# Nanobody edits against a PsbP C-terminal domain-containing protein

The target is a PsbP C-terminal domain-containing protein from unclassified Acidobacteriota, possibly a single domain of it.

Target sequence: MRRPVALAVVLLTLAVSASAKEYQSSFGFTVDIPDNWLALTKLAIEENPALAGAPGANVGTLDPKVLQDLKAKVENGDFEMFFDRATSDAAFADNINVRVGQGKIPGTPDETKAKCTAYAQALAKFAKRTLAVAPCETRTVGALPMFYVEYEGFVAGTVTMQYQVARPDGKLIFLTATCKRASLDKFRPDFEAIVKSIRFS

Starting nanobody, numbered sequentially rather than by an antibody scheme: QVQLVESGGGLVQVGGSLRLSCVVSGSDYDLFPIGWYRQAPGKRREMVADILNNGYTKYAGSVKGRFTISRDNAKKTSYLQMNNVKPEDTGVYYCRLVEGDDYWGQGTQVTVSS

All complexes described here are modelled, and the binding outcomes are predicted from them rather than measured.

## 1. D28→E + Y56→E

With D28→E + Y56→E, the parent is predicted to remain much the better binder, and the mutant cannot be placed reliably on the target. In the parent, D28 of CDR1 only grazes target G103, while Y56 of CDR2 lies against target F126 and F154. A charged glutamate probably suits those rings poorly, though the two edits are not separated.

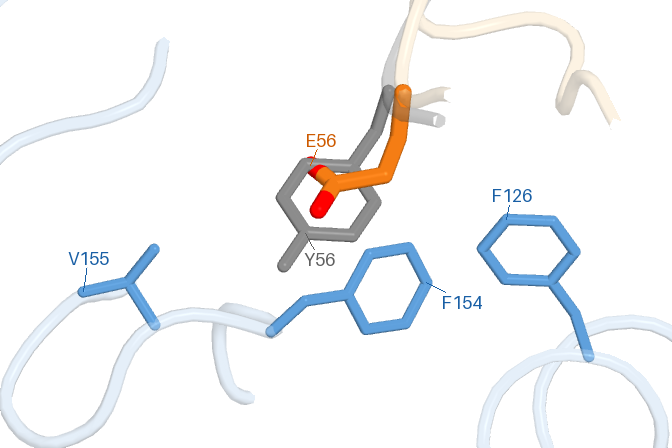
Y56→E beside target F126, F154 and V155, with the old side chain in gray, the new one in orange and target residues in blue. These views use one predicted model apiece and draw its polar contacts as dashes; the text goes by what most predictions agree on, which may be fewer bonds.

## 2. D28→F

As a variant of the parent, D28→F is predicted to be a far weaker binder, with no dependable binding mode. The aspartate's faint contact with target G103 does not explain so large a loss. An aromatic ring may be too bulky here.

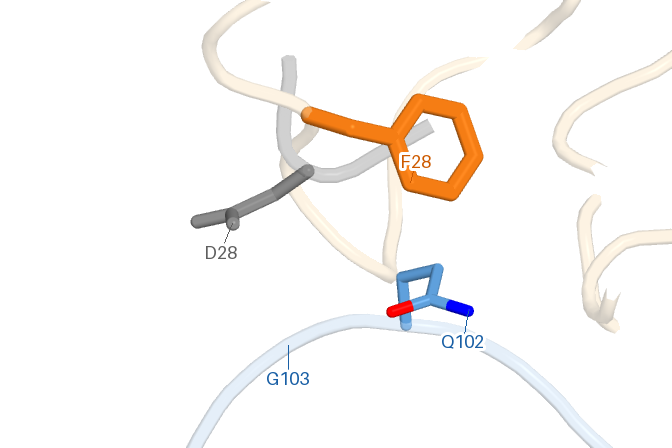
D28→F near target Q102 and G103.

## 3. D50→V + L52→F

Following D50→V + L52→F, predicted binding falls sharply and the docking becomes uncertain. Both CDR2 residues originally touch target F126, and L52 also reaches target L123 and F154. Added bulk could crowd this hydrophobic cluster, but losing the aspartate may matter as much.

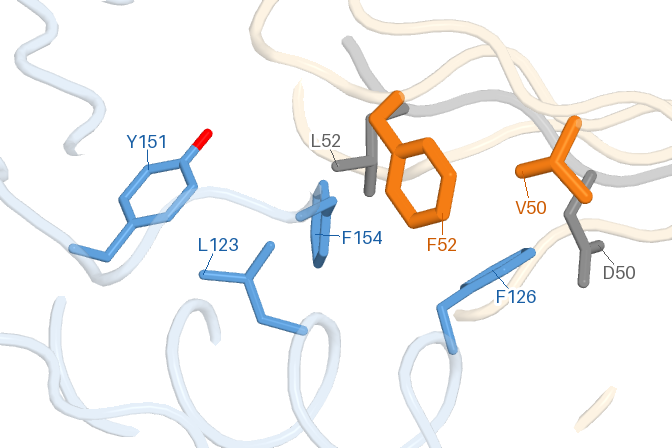
D50→V + L52→F with target L123, F126, Y151 and F154.

## 4. D30→T

In the model, D30→T probably enhances recognition, and the mutant becomes the parent. Threonine keeps this CDR1 position's hydrogen bond to the target Q102 backbone and its contacts with target G101 and F174. Packing against target Q102 is lost, as is that of binder N53 against target F174. The contacts leave the gain unexplained, although a neutral side chain may be easier to bury here.

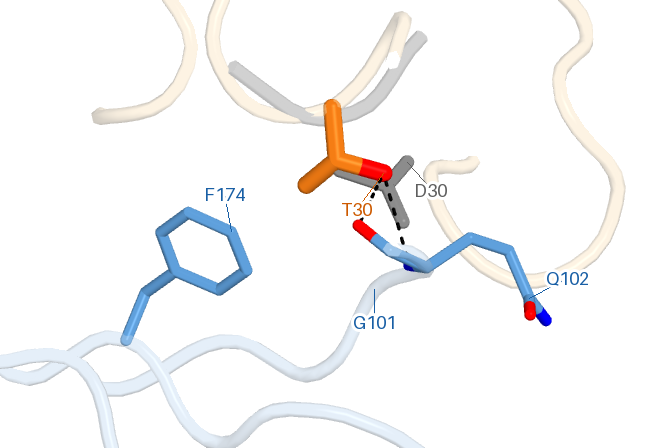
D30→T beside target G101, Q102 and F174.

## 5. I51→Y

For I51→Y, predicted affinity declines steeply from the parent, and no convincing complex emerges. The CDR2 isoleucine only brushes target F126. This position usually faces the nanobody core, so tyrosine may distort the neighbouring residues that meet the target.

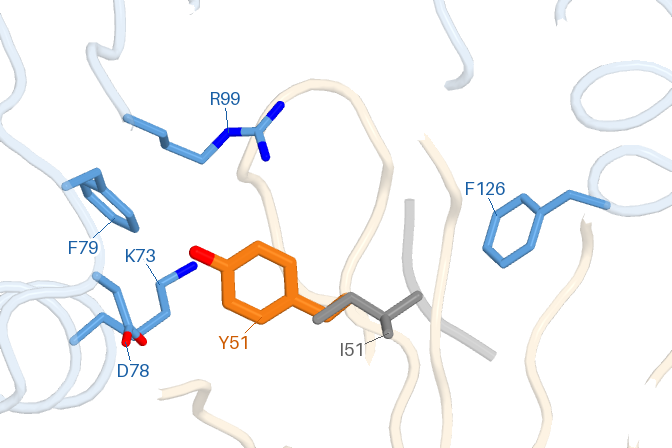
I51→Y with target K73, D78, F79, R99 and F126.

## 6. F32→I

The prediction for F32→I is that binding deteriorates. In CDR1, phenylalanine rests on A118, Y119 and A122 of a target helix, whereas isoleucine makes no lasting contact. It is also hydrophobic, but its branch next to the backbone may keep it from reaching the helix.

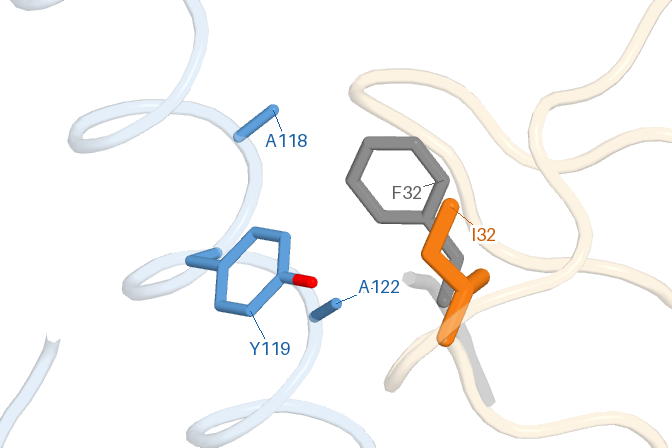
F32→I beside target A118, Y119 and A122.

## 7. N53→H

If N53→H is made, the parent is expected to outperform the mutant by a wide margin. The CDR2 asparagine hydrogen-bonds to Q162 on a target strand, while histidine leaves the binder without a credible placement. Its larger, rigid ring may not fit where the amide does.

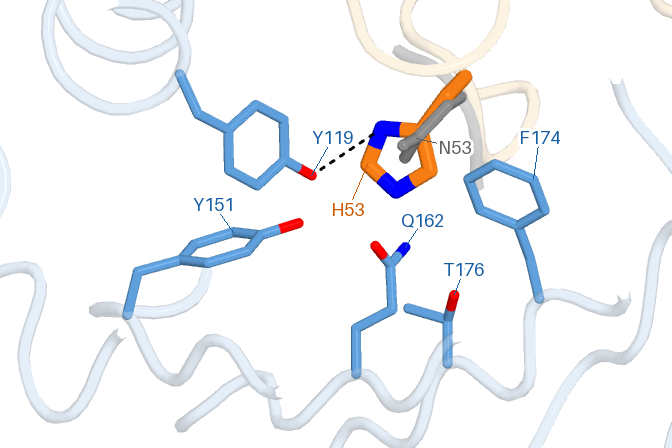
N53→H among target Y119, Y151, Q162, F174 and T176.

## 8. T30→P

Relative to the parent, T30→P is a much weaker predicted binder, and its orientation is unresolved. Threonine contacts target G101 and F174 and hydrogen-bonds to the target Q102 backbone. Proline has no hydrogen-bond donor and restricts the loop, either of which could explain the loss.

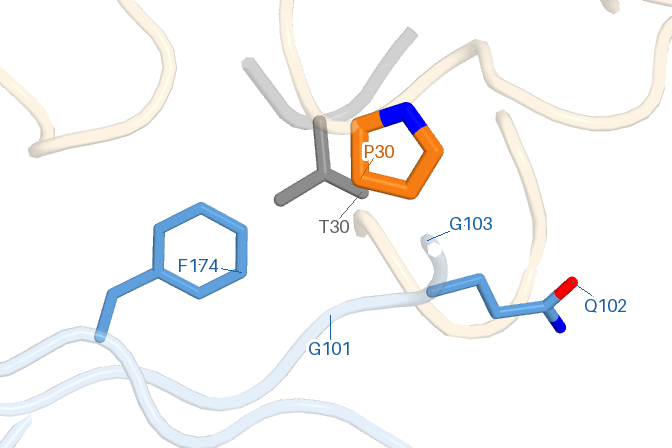
T30→P near target G101, Q102, G103 and F174.

## 9. D50→Q

After D50→Q, computed binding is greatly reduced, with no trustworthy arrangement of the complex. Here the CDR2 aspartate beside target F126 is replaced alone. Together with mutant 3, this suggests that its short length or its charge matters, which the contact itself does not reveal.

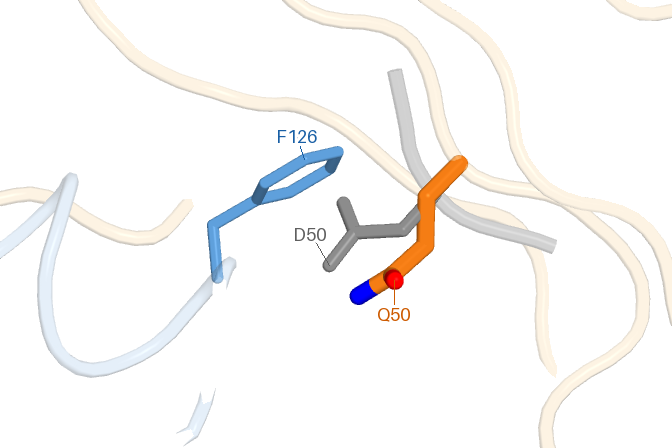
D50→Q beside target F126.

## 10. Y29→S

According to the model, Y29→S probably improves recognition, and the edit is carried forward. Neither side chain holds a contact with the target. Elsewhere, binder L52 and N53 gain contacts with target L123 and F174 respectively, and binder N54 hydrogen-bonds to target Y151, while binder F32 leaves target Y119. The smaller residue may let CDR1 relax and the binder settle differently.

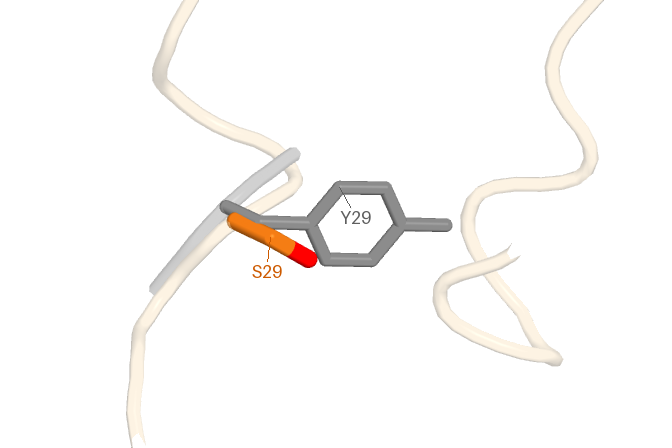
Y29→S, with no target residue close enough to be drawn.

## 11. P33→L

With P33→L, predicted affinity improves on the parent, and the edit is kept. This CDR1 position retains target F126 and trades target A122 for K125, whose aliphatic stem plausibly suits leucine. Binder F32 gains target K115 and Y119, and binder Y56 hydrogen-bonds to target T178. These gains appear to outweigh the packing lost by binder T30 on target G101 and Q102, and by binder L31 on target K115.

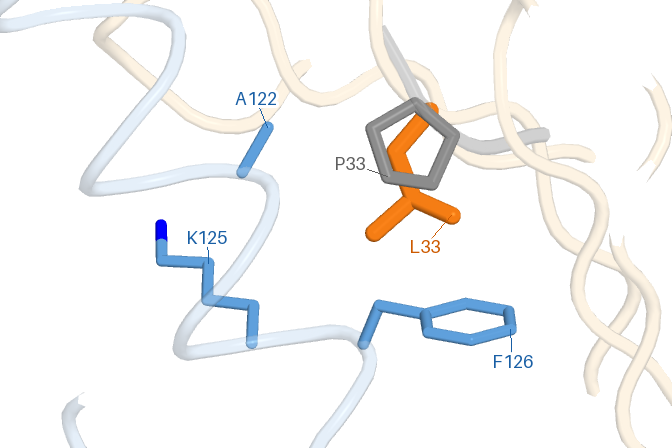
P33→L against target A122, K125 and F126.

## 12. F32→L

The outcome of F32→L is that predicted binding holds about steady, so the parent stays. Leucine keeps target A118, Y119 and A122 but loses K115, while binder L33 shifts from target K125 to A122. An aromatic ring thus seems dispensable. Leucine branches farther out than isoleucine and may reach better, although mutant 6 had a different parent.

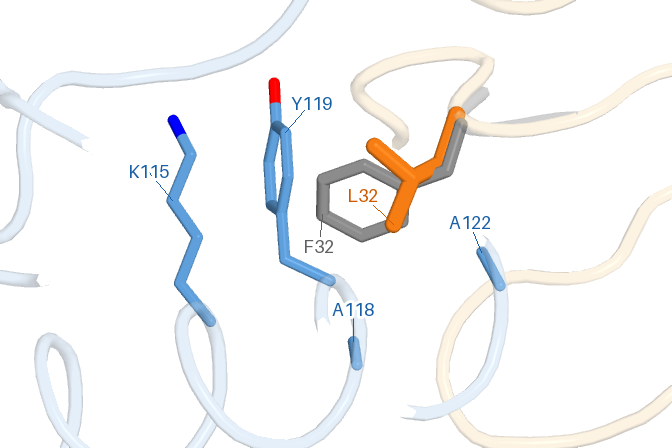
F32→L beside target K115, A118, Y119 and A122.

## 13. F32→W + N53→W

Should F32→W + N53→W be adopted, the mutant is expected to fall far behind the parent. Binder W32 loses target A118. Binder W53 spreads over target Y119, Q162, F174 and T176 but gives up the asparagine's hydrogen bond to Y119. Binder L52 loses target L123, and binder N54 loses target Y151 and T176. The large rings may displace CDR2, though neither can be blamed alone.

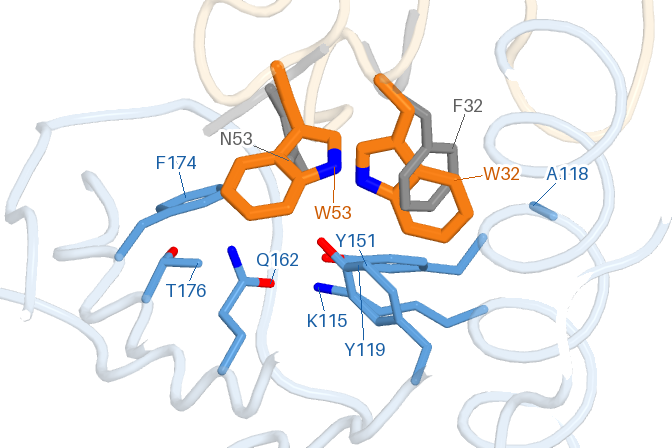
F32→W + N53→W among target K115, A118, Y119, Y151, Q162, F174 and T176.

## 14. L31→D

Compared with the parent, L31→D is predicted to be a weaker binder. The CDR1 leucine sits against target Q102, whereas aspartate only skims target G101, Q102 and F174. Binder N53 gains a backbone hydrogen bond with target R99, but binder framework R71 approaches that same positive charge. Binder L33 and N73 lose target K125 and G101 respectively. Poorer packing and repulsion may both contribute.

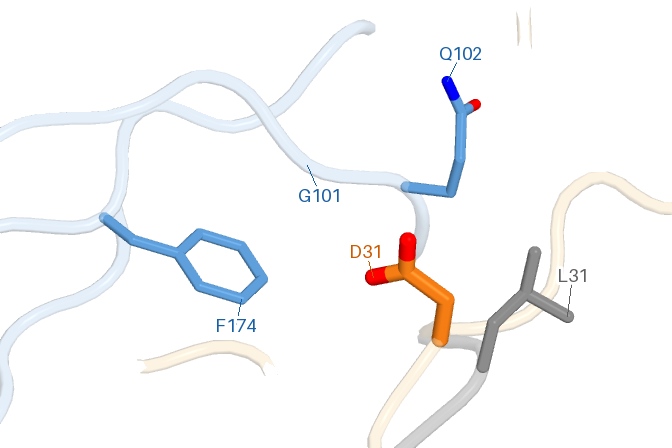
L31→D near target G101, Q102 and F174.

## 15. D28→V + T30→D

Following D28→V + T30→D, predicted binding is enhanced, and both edits are kept. Binder V28 drops the aspartate's marginal contacts with target G103 and K104. Binder D30 gives up the target Q102 hydrogen bond and F174 contact, but turns a hydrogen bond with target K115 into a salt bridge. Binder L33 and N53 gain packing on target A122 and Y119 respectively, while binder N54 loses target T176.

The starting D30 lacked this salt bridge, so the value of aspartate may depend on the surrounding edits. Neither edit is tested alone in this parent.

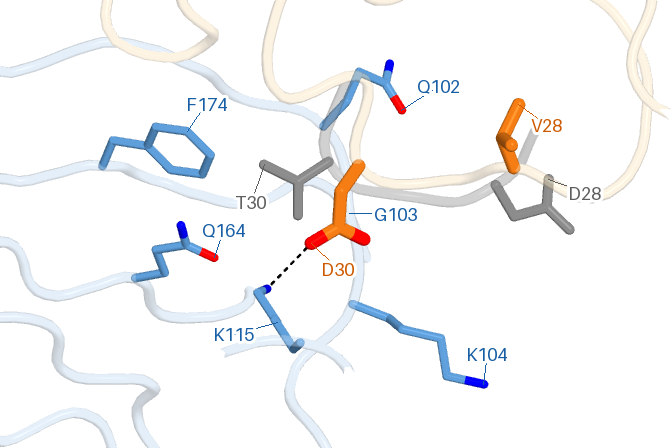
D28→V + T30→D near target Q102, G103, K104, K115, Q164 and F174.

## The final design and the target's preferences

The best design is mutant 15, which differs from the start by D28→V + Y29→S + P33→L. It is predicted to bind far better, with a confidently modelled interface.

Final sequence: QVQLVESGGGLVQVGGSLRLSCVVSGSVSDLFLIGWYRQAPGKRREMVADILNNGYTKYAGSVKGRFTISRDNAKKTSYLQMNNVKPEDTGVYYCRLVEGDDYWGQGTQVTVSS

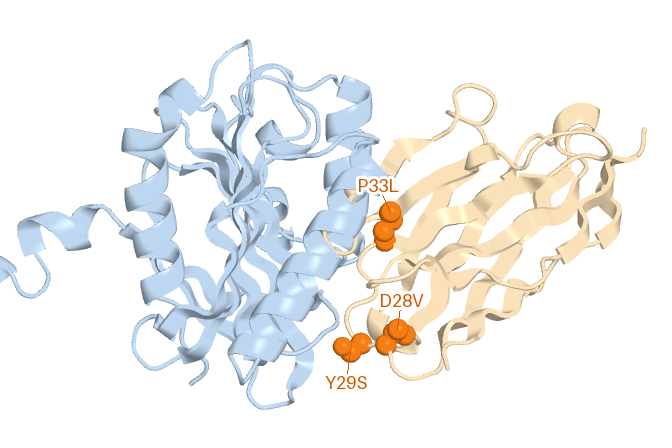
The whole final complex, with the target in pale blue, the binder in pale orange and side chains that differ from the start as orange spheres.

The predictions favor hydrophobic cover along the target helix from K115 to F126, supplied by phenylalanine or leucine at binder position 32, leucine at 33, and V98. Target F126 is surrounded by binder L33, D50, L52, Y56 and K58, with L52 and Y56 also covering target F154.

Polar contacts complete the modelled interface. Binder D30 and D102 form salt bridges with target K115 and K125 respectively, while the small amides of binder N53 and N54 hydrogen-bond to target Y119 and Y151. The predictions also favor serine over tyrosine at binder position 29, whose backbone ends up hydrogen-bonded to target G103.

In the binder, they argue against aromatic rings at 28, 51 and 53, proline at 30, aspartate at 31, isoleucine at 32 and glutamine at 50. Phenylalanine at 52, glutamate at 28 or 56, valine at 50 and tryptophan at 32 are suspect, but appear only in paired edits.